# Reshaping a nanobody against a rhodanese domain

The target was a rhodanese domain-containing protein from a Hyphomicrobiales bacterium. Its site combined helical surfaces with neighbouring loops, and the binder was a 114-residue nanobody. Nothing was measured in the laboratory: all structures and binding effects were computed.

Target sequence: MTFKIVALEDIGSDTLLDVREIGEFEAGCFDNAQHVALSKLSLTVDVMQEFDKTHTYILYCVKGMRARNAAQIMRDGGFENVCLLDRGYA

Starting nanobody: QVQLQESGGGLVQAGGSLRLSCAASGSTISDYDVGWYRQAPGKQREFVAISDSGLNLEAGSVKGRFTISRDNAKNTVYLQMNSLEPEDTAVYYCNVLVEFRQYWGQGTQVTVSA

Numbering ran sequentially along each chain, without an antibody scheme. Initially, the binder's three variable loops, CDR1, CDR2 and CDR3, gathered around the target stretch from Val62 to Arg68, while framework Tyr37 and Phe47 met target Asn69. Each design altered the best nanobody so far, called the working design. Below, residues belong to the binder unless labelled as the target's.

## Design 1

The p.Gly35Pro, p.Asp52Phe and p.Leu57Lys variant showed far poorer predicted binding. No reliable complex emerged. In CDR2, phenylalanine could not replace Asp52's salt bridge to target Arg66, and lysine put charge where Leu57 had met target Leu38. Proline may also have strained CDR1.

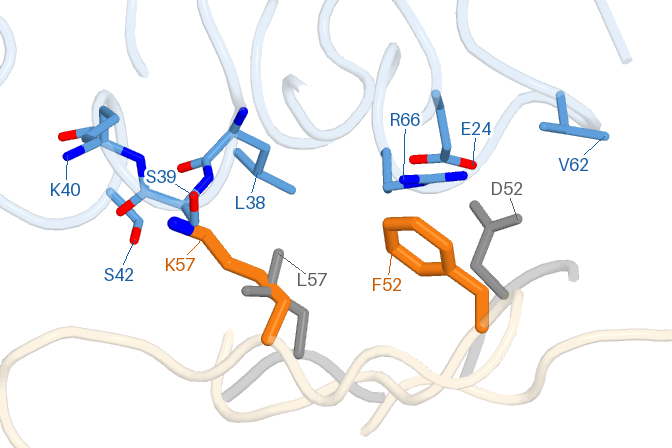
The p.Asp52Phe and p.Leu57Lys changes overlaid on the earlier pose, with old side chains gray, new ones orange and target residues, including Leu38 and Arg66, blue. Dashes in these pictures mark polar contacts in a single prediction; the discussion ignores those that don't recur across predictions.

## Design 2

For p.Ile50Tyr, p.Leu57Phe and p.Leu97Trp, the computed effect on binding was a large decrease. CDR2's Ile50 and CDR3's Leu97 had both rested against target Met65. Aromatic rings may have overcrowded the interface, although the variant's placement was too uncertain to tell.

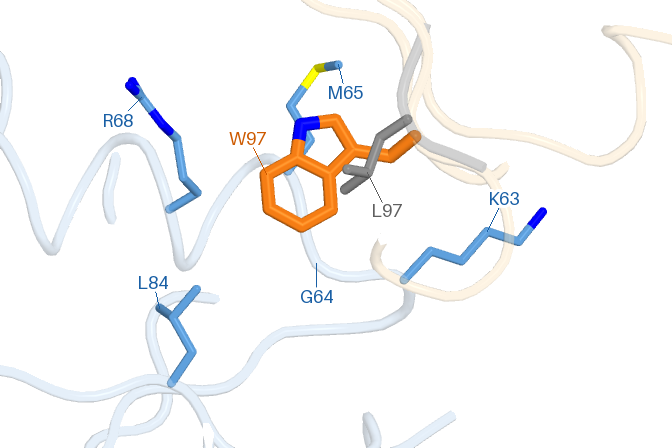
The p.Leu97Trp change beside target Gly64, Met65 and Arg68.

## Design 3

With p.Asp33Glu, p.Gly35Ile and p.Ile50Gly, the complex was predicted to hold far less tightly than the working design's, and its geometry was unresolved. Lengthening Asp33 in CDR1 could have disrupted its hydrogen bond to the backbone of target Met65. Isoleucine added bulk nearby, while glycine removed Ile50's packing surface.

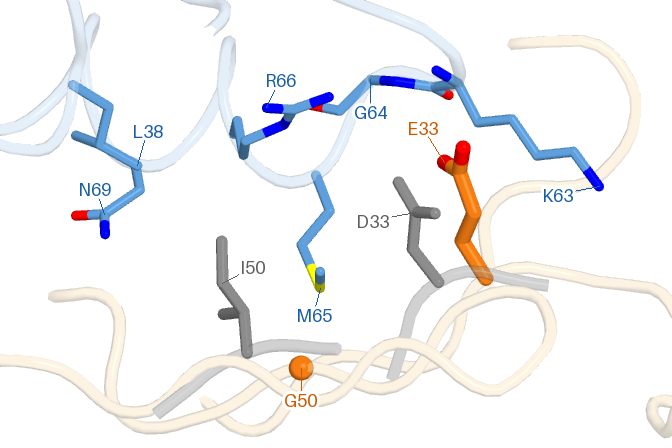
The p.Asp33Glu and p.Ile50Gly changes around target Met65 and Arg66.

## Design 4

In predicted binding, p.Ala59Pro was neither a gain nor a loss. This CDR2 position went from no stable contact to grazing target Ser42, and Leu57 reached target Arg66. These additions apparently mattered little here, and alanine stayed.

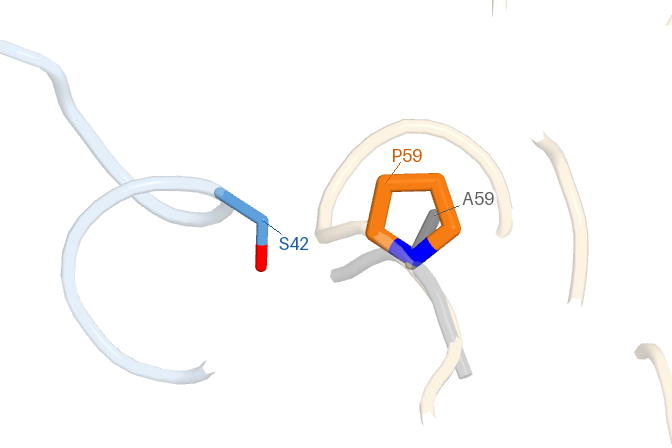
The p.Ala59Pro change near target Ser42.

## Design 5

The p.Asp33His, p.Asn95Leu and p.Gln102Asp variant showed much weaker modelled binding, with no dependable pose. In CDR3, Asn95 had only brushed target Met65, and Gln102 target Arg68. Losing Asp33's hydrogen bond was therefore a plausible cause, though not an isolated one.

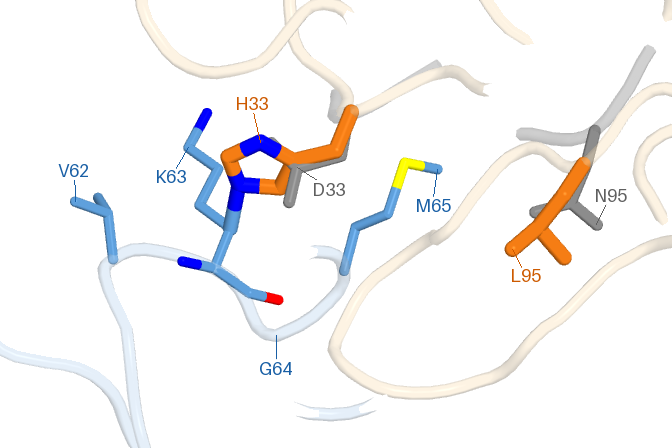
The p.Asp33His and p.Asn95Leu changes beside target Lys63 and Met65.

## Design 6

Predicted binding decreased sharply with p.Val34Ile, p.Ser53Trp and p.Leu57Tyr. Val34 in CDR1 had been marginal to the interface, whereas CDR2's Ser53 had met target Val62, and Leu57 target Leu38 and Ser39. Large rings perhaps fitted poorly, but no trustworthy structure was available to confirm this.

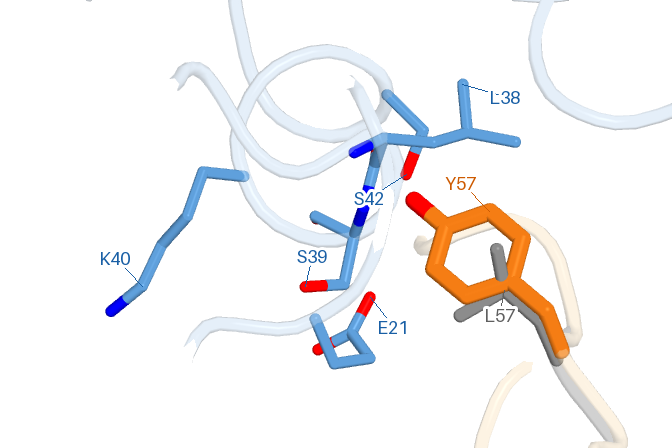
The p.Leu57Tyr change overlaid on the earlier pose near target Leu38 and Ser39.

## Design 7

The p.Leu57Ile variant was expected to bind about as tightly as the working design. Isoleucine kept target Leu38 and Ser39 and added target Glu21, while framework Gly60 formed a backbone hydrogen bond with target Ser42. Packing lost at Leu55 and Phe100 may have offset this. The change was not kept.

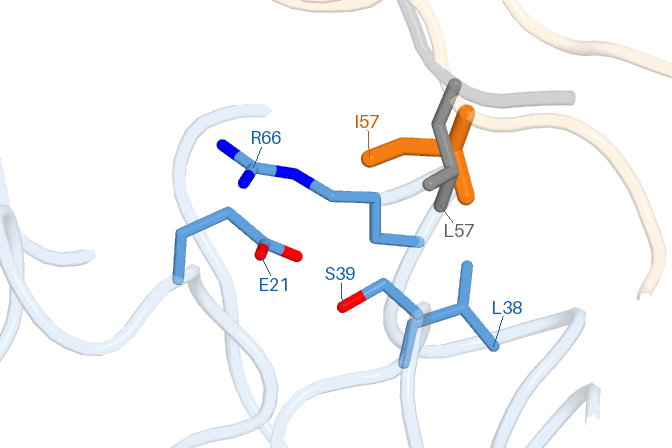
The p.Leu57Ile change among target Glu21, Leu38 and Ser39.

## Design 8

In modelled binding, p.Leu55Tyr with p.Phe100Tyr was a step backward. Both kept their earlier packing, and CDR2's Tyr55 gained a hydrogen bond to target Glu21, while CDR3's Tyr100 bonded with target Arg68 and Asp86. The contacts did not explain the decline; in general, new hydrogen bonds must repay the cost of displacing water.

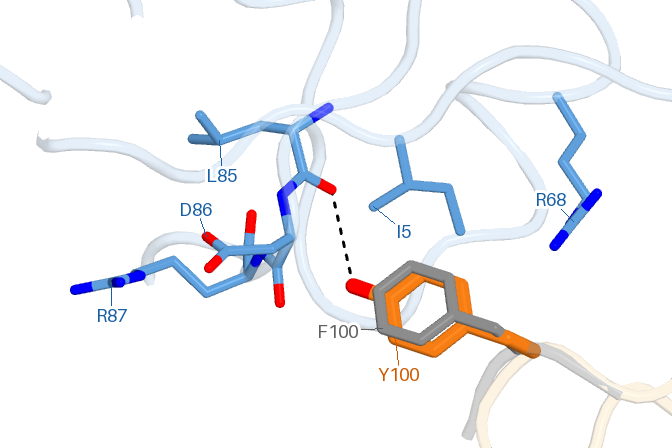
The p.Phe100Tyr change near target Ile5, Arg68 and Asp86.

## Design 9

The p.Val34Glu and p.Phe100Ile variant showed poorer predicted binding. Position 34 still only skimmed target Met65, but Ile100 lost the ring's contacts with target Ile5 and Asp86. Asp33's hydrogen bond also vanished. Gains elsewhere, including an Asp31 salt bridge to target Lys63, seemingly could not compensate.

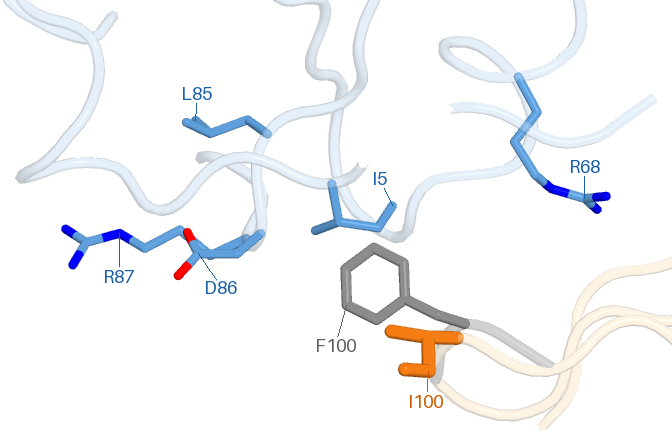
The p.Phe100Ile change with target Ile5 and Asp86.

## Design 10

For p.Asp31Glu, p.Ser53Asn and p.Phe100Leu, computed binding hardly moved, so the starting sequence remained the working design. Position 31 in CDR1 bonded to target Lys63 through its backbone, which probably made the swap tolerable. Asn53 kept target Val62, and Leu100 kept target Ile5 while trading target Asp86 for a backbone bond to target Arg68.

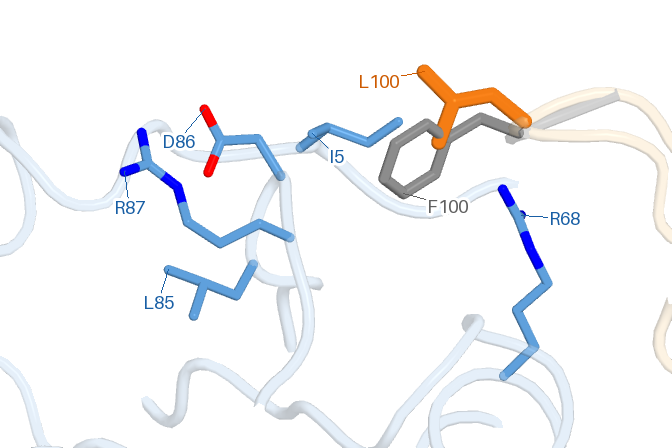
The p.Phe100Leu change near target Ile5 and Arg68.

## Design 11

With p.Ser53Asp, p.Gly54Val and p.Leu55Val, the complex was predicted to hold more tightly. Asp53 exchanged packing against target Val62 for a salt bridge to target Lys63. Val54 reached target Glu24, where glycine had lacked a steady partner, and Val55 added target Glu21 while retaining target Arg66. Charge pairing and compact packing may both have helped. All three CDR2 changes entered the working design.

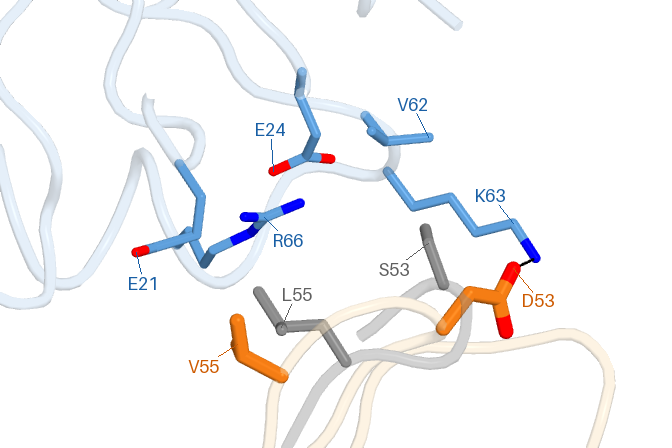
The p.Leu55Val and p.Ser53Asp changes beside target Glu21, Lys63 and Arg66.

## Design 12

In predicted binding, p.Leu57Ile with p.Glu99Gly was an improvement, and both were carried forward. Ile57 added target Arg66 to the existing contacts with target Leu38 and Ser39, while Phe47 and Gly60 engaged target Ser42. In CDR3, Glu99 had made no lasting contact, and glycine merely brushed target Lys63. Since isoleucine alone had been neutral earlier, the gain could have reflected Gly99, the remodelled CDR2, or both.

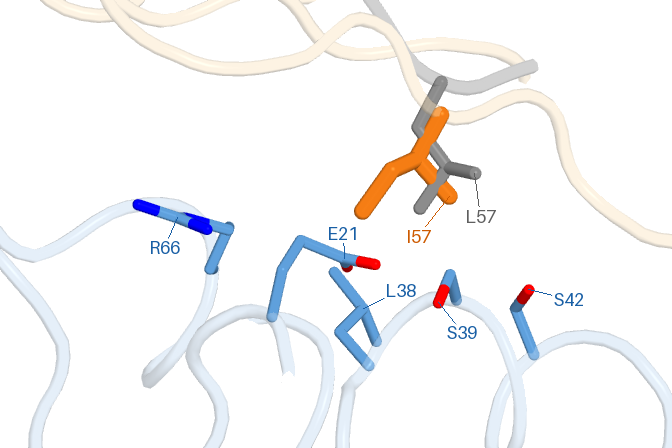
The p.Leu57Ile change among target Leu38, Ser39, Ser42 and Arg66.

## Design 13

The p.Val34Ile, p.Val54Arg and p.Val55Tyr variant showed far poorer computed binding. Position 34 stayed peripheral, Arg54 lost target Glu24, and Tyr55 exchanged target Arg66 for target Glu24. Asp53's salt bridge also broke, suggesting that bulky neighbours displaced the loop. Placing a positive charge near an acidic patch did not guarantee an ion pair.

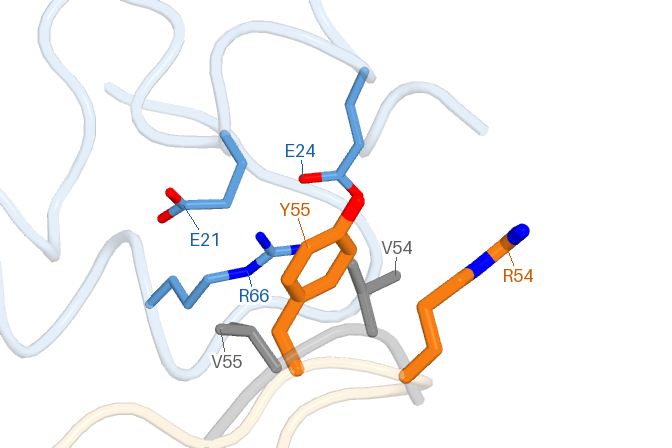
The p.Val55Tyr and p.Val54Arg changes with target Glu21, Glu24 and Arg66.

## Design 14

The predicted effect of p.Val55Ile and p.Phe100Leu on binding was negligible, and neither was adopted. Isoleucine, branched like valine, preserved packing against target Glu21 and Arg66. Leu100 gave up the ring's packing but kept the backbone bond to target Arg68, which may have sufficed.

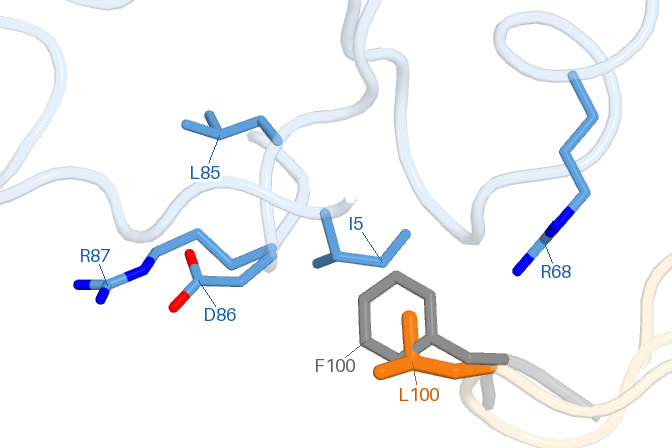
The p.Phe100Leu change with target Ile5, Arg68 and Asp86.

## Design 15

The p.Ala59Pro variant was modelled to bind more tightly and became the working design. As before, proline only grazed target Ser42, so direct contact explained little. Its ring restricts the backbone and may have steadied neighbouring Gly60, whose bond to target Ser42 had been absent in Design 4. The value of a change evidently depended on its background.

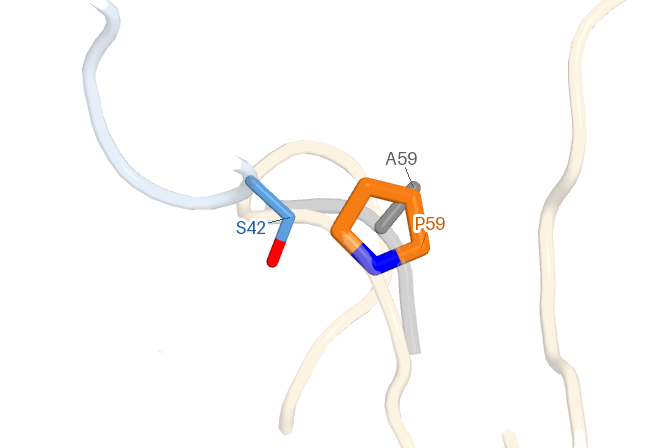
The p.Ala59Pro change beside target Ser42.

## Design 16

In predicted binding, p.Asp31Ala with p.Val54Glu was a large step backward. Ala31 retained the backbone bond to target Lys63, but Glu54 left target Glu24, Val55 lost target Glu21, and Asp53's salt bridge disappeared. Charge repulsion was possible, although arginine's similar behaviour at position 54 pointed toward the loss of valine's fit.

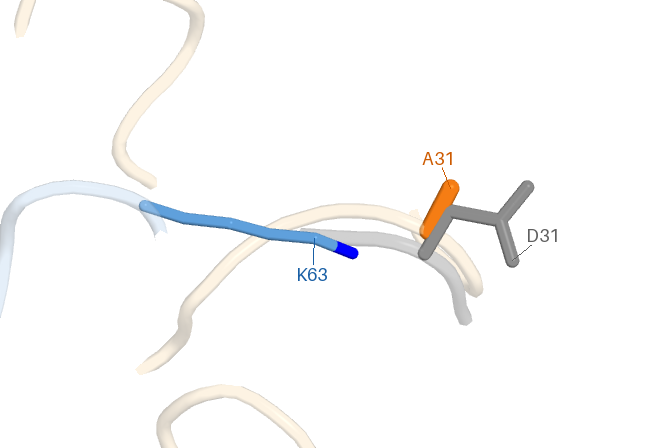
The p.Asp31Ala change beside target Lys63.

## Design 17

The p.Ile50Leu, p.Val54Leu and p.Val55Asn variant showed much weaker predicted binding. Leu50 kept target Met65 but shifted from target Arg66 to target Asn69. Leu54 lost target Glu24, and Asn55 made only glancing contacts. Shape seemed to matter as well as hydrophobicity, though the individual effects could not be separated.

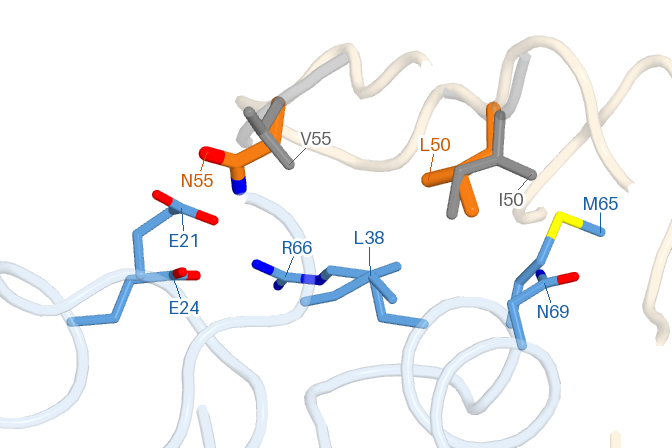
The p.Ile50Leu and p.Val55Asn changes among target Glu21, Met65, Arg66 and Asn69.

## Design 18

Computed binding fell steeply with p.Asp33Leu and p.Leu97Gln, and the binder could not be placed reliably. Leucine's side chain could not reproduce Asp33's hydrogen bond, while glutamine brought polarity where Leu97 had lain against target Gly64, Met65 and Arg68. Either could have disturbed the centre of the interface.

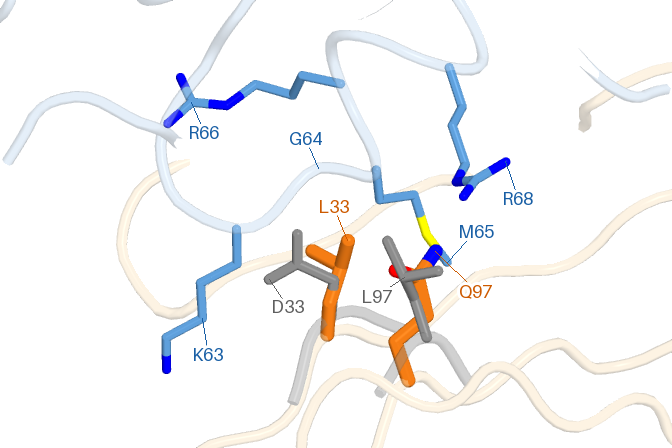
The p.Asp33Leu and p.Leu97Gln changes overlaid on the earlier pose around target Met65 and Arg68.

## Design 19

With p.Ile57Asn, the complex was predicted to hold far less tightly. Asparagine kept target Leu38 but lost target Ser39 and Arg66, and Val55 parted from target Glu21. Because this change stood alone, it gave direct support for the idea that position 57 needed hydrophobic packing.

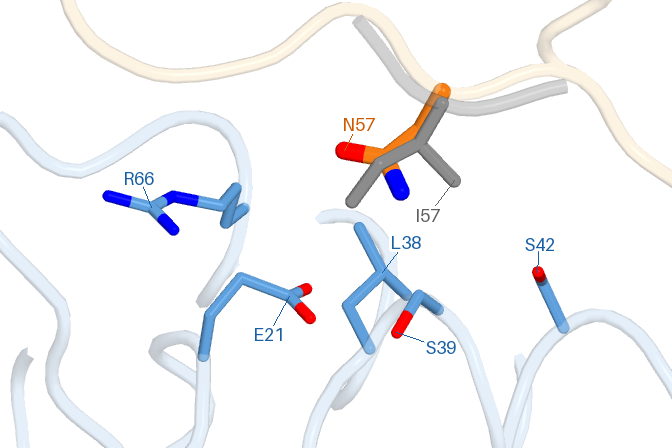
The p.Ile57Asn change among target Leu38, Ser39 and Arg66.

## What this target wanted from a binder

Design 15 was the best overall, with far better predicted binding than the start and a confidently modelled interface. It carried p.Ser53Asp, p.Gly54Val, p.Leu55Val, p.Leu57Ile, p.Ala59Pro and p.Glu99Gly.

Final nanobody: QVQLQESGGGLVQAGGSLRLSCAASGSTISDYDVGWYRQAPGKQREFVAISDDVVNIEPGSVKGRFTISRDNAKNTVYLQMNSLEPEDTAVYYCNVLVGFRQYWGQGTQVTVSA

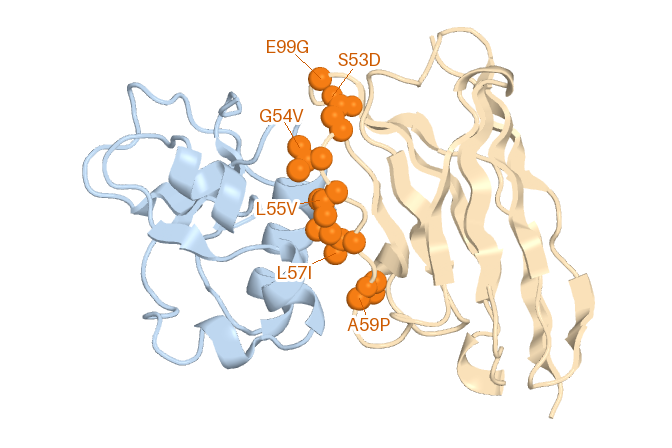
The whole final complex, with the target pale blue, the binder pale orange and side chains differing from the start as orange spheres.

The predictions favored preserving the core: Asp33 bonding to the backbone of target Met65, aliphatic Ile50 and Leu97 packing around that residue, and Asp52 pairing with target Arg66. Aromatic Tyr37 and Phe47 covered target Asn69 but were never varied.

In CDR2, they favored an acid at 53 facing target Lys63, valine at 54, valine or isoleucine at 55, and isoleucine at 57. Proline at 59 helped once these and Gly99 were present. Position 100 accommodated phenylalanine or leucine.

They disfavored polar asparagine at 57 and combinations that put large rings into CDR2 or replaced Asp33, Ile50, Val54 or Leu97. Most of those warnings came from grouped changes, so they applied more firmly to the combinations than to any single residue.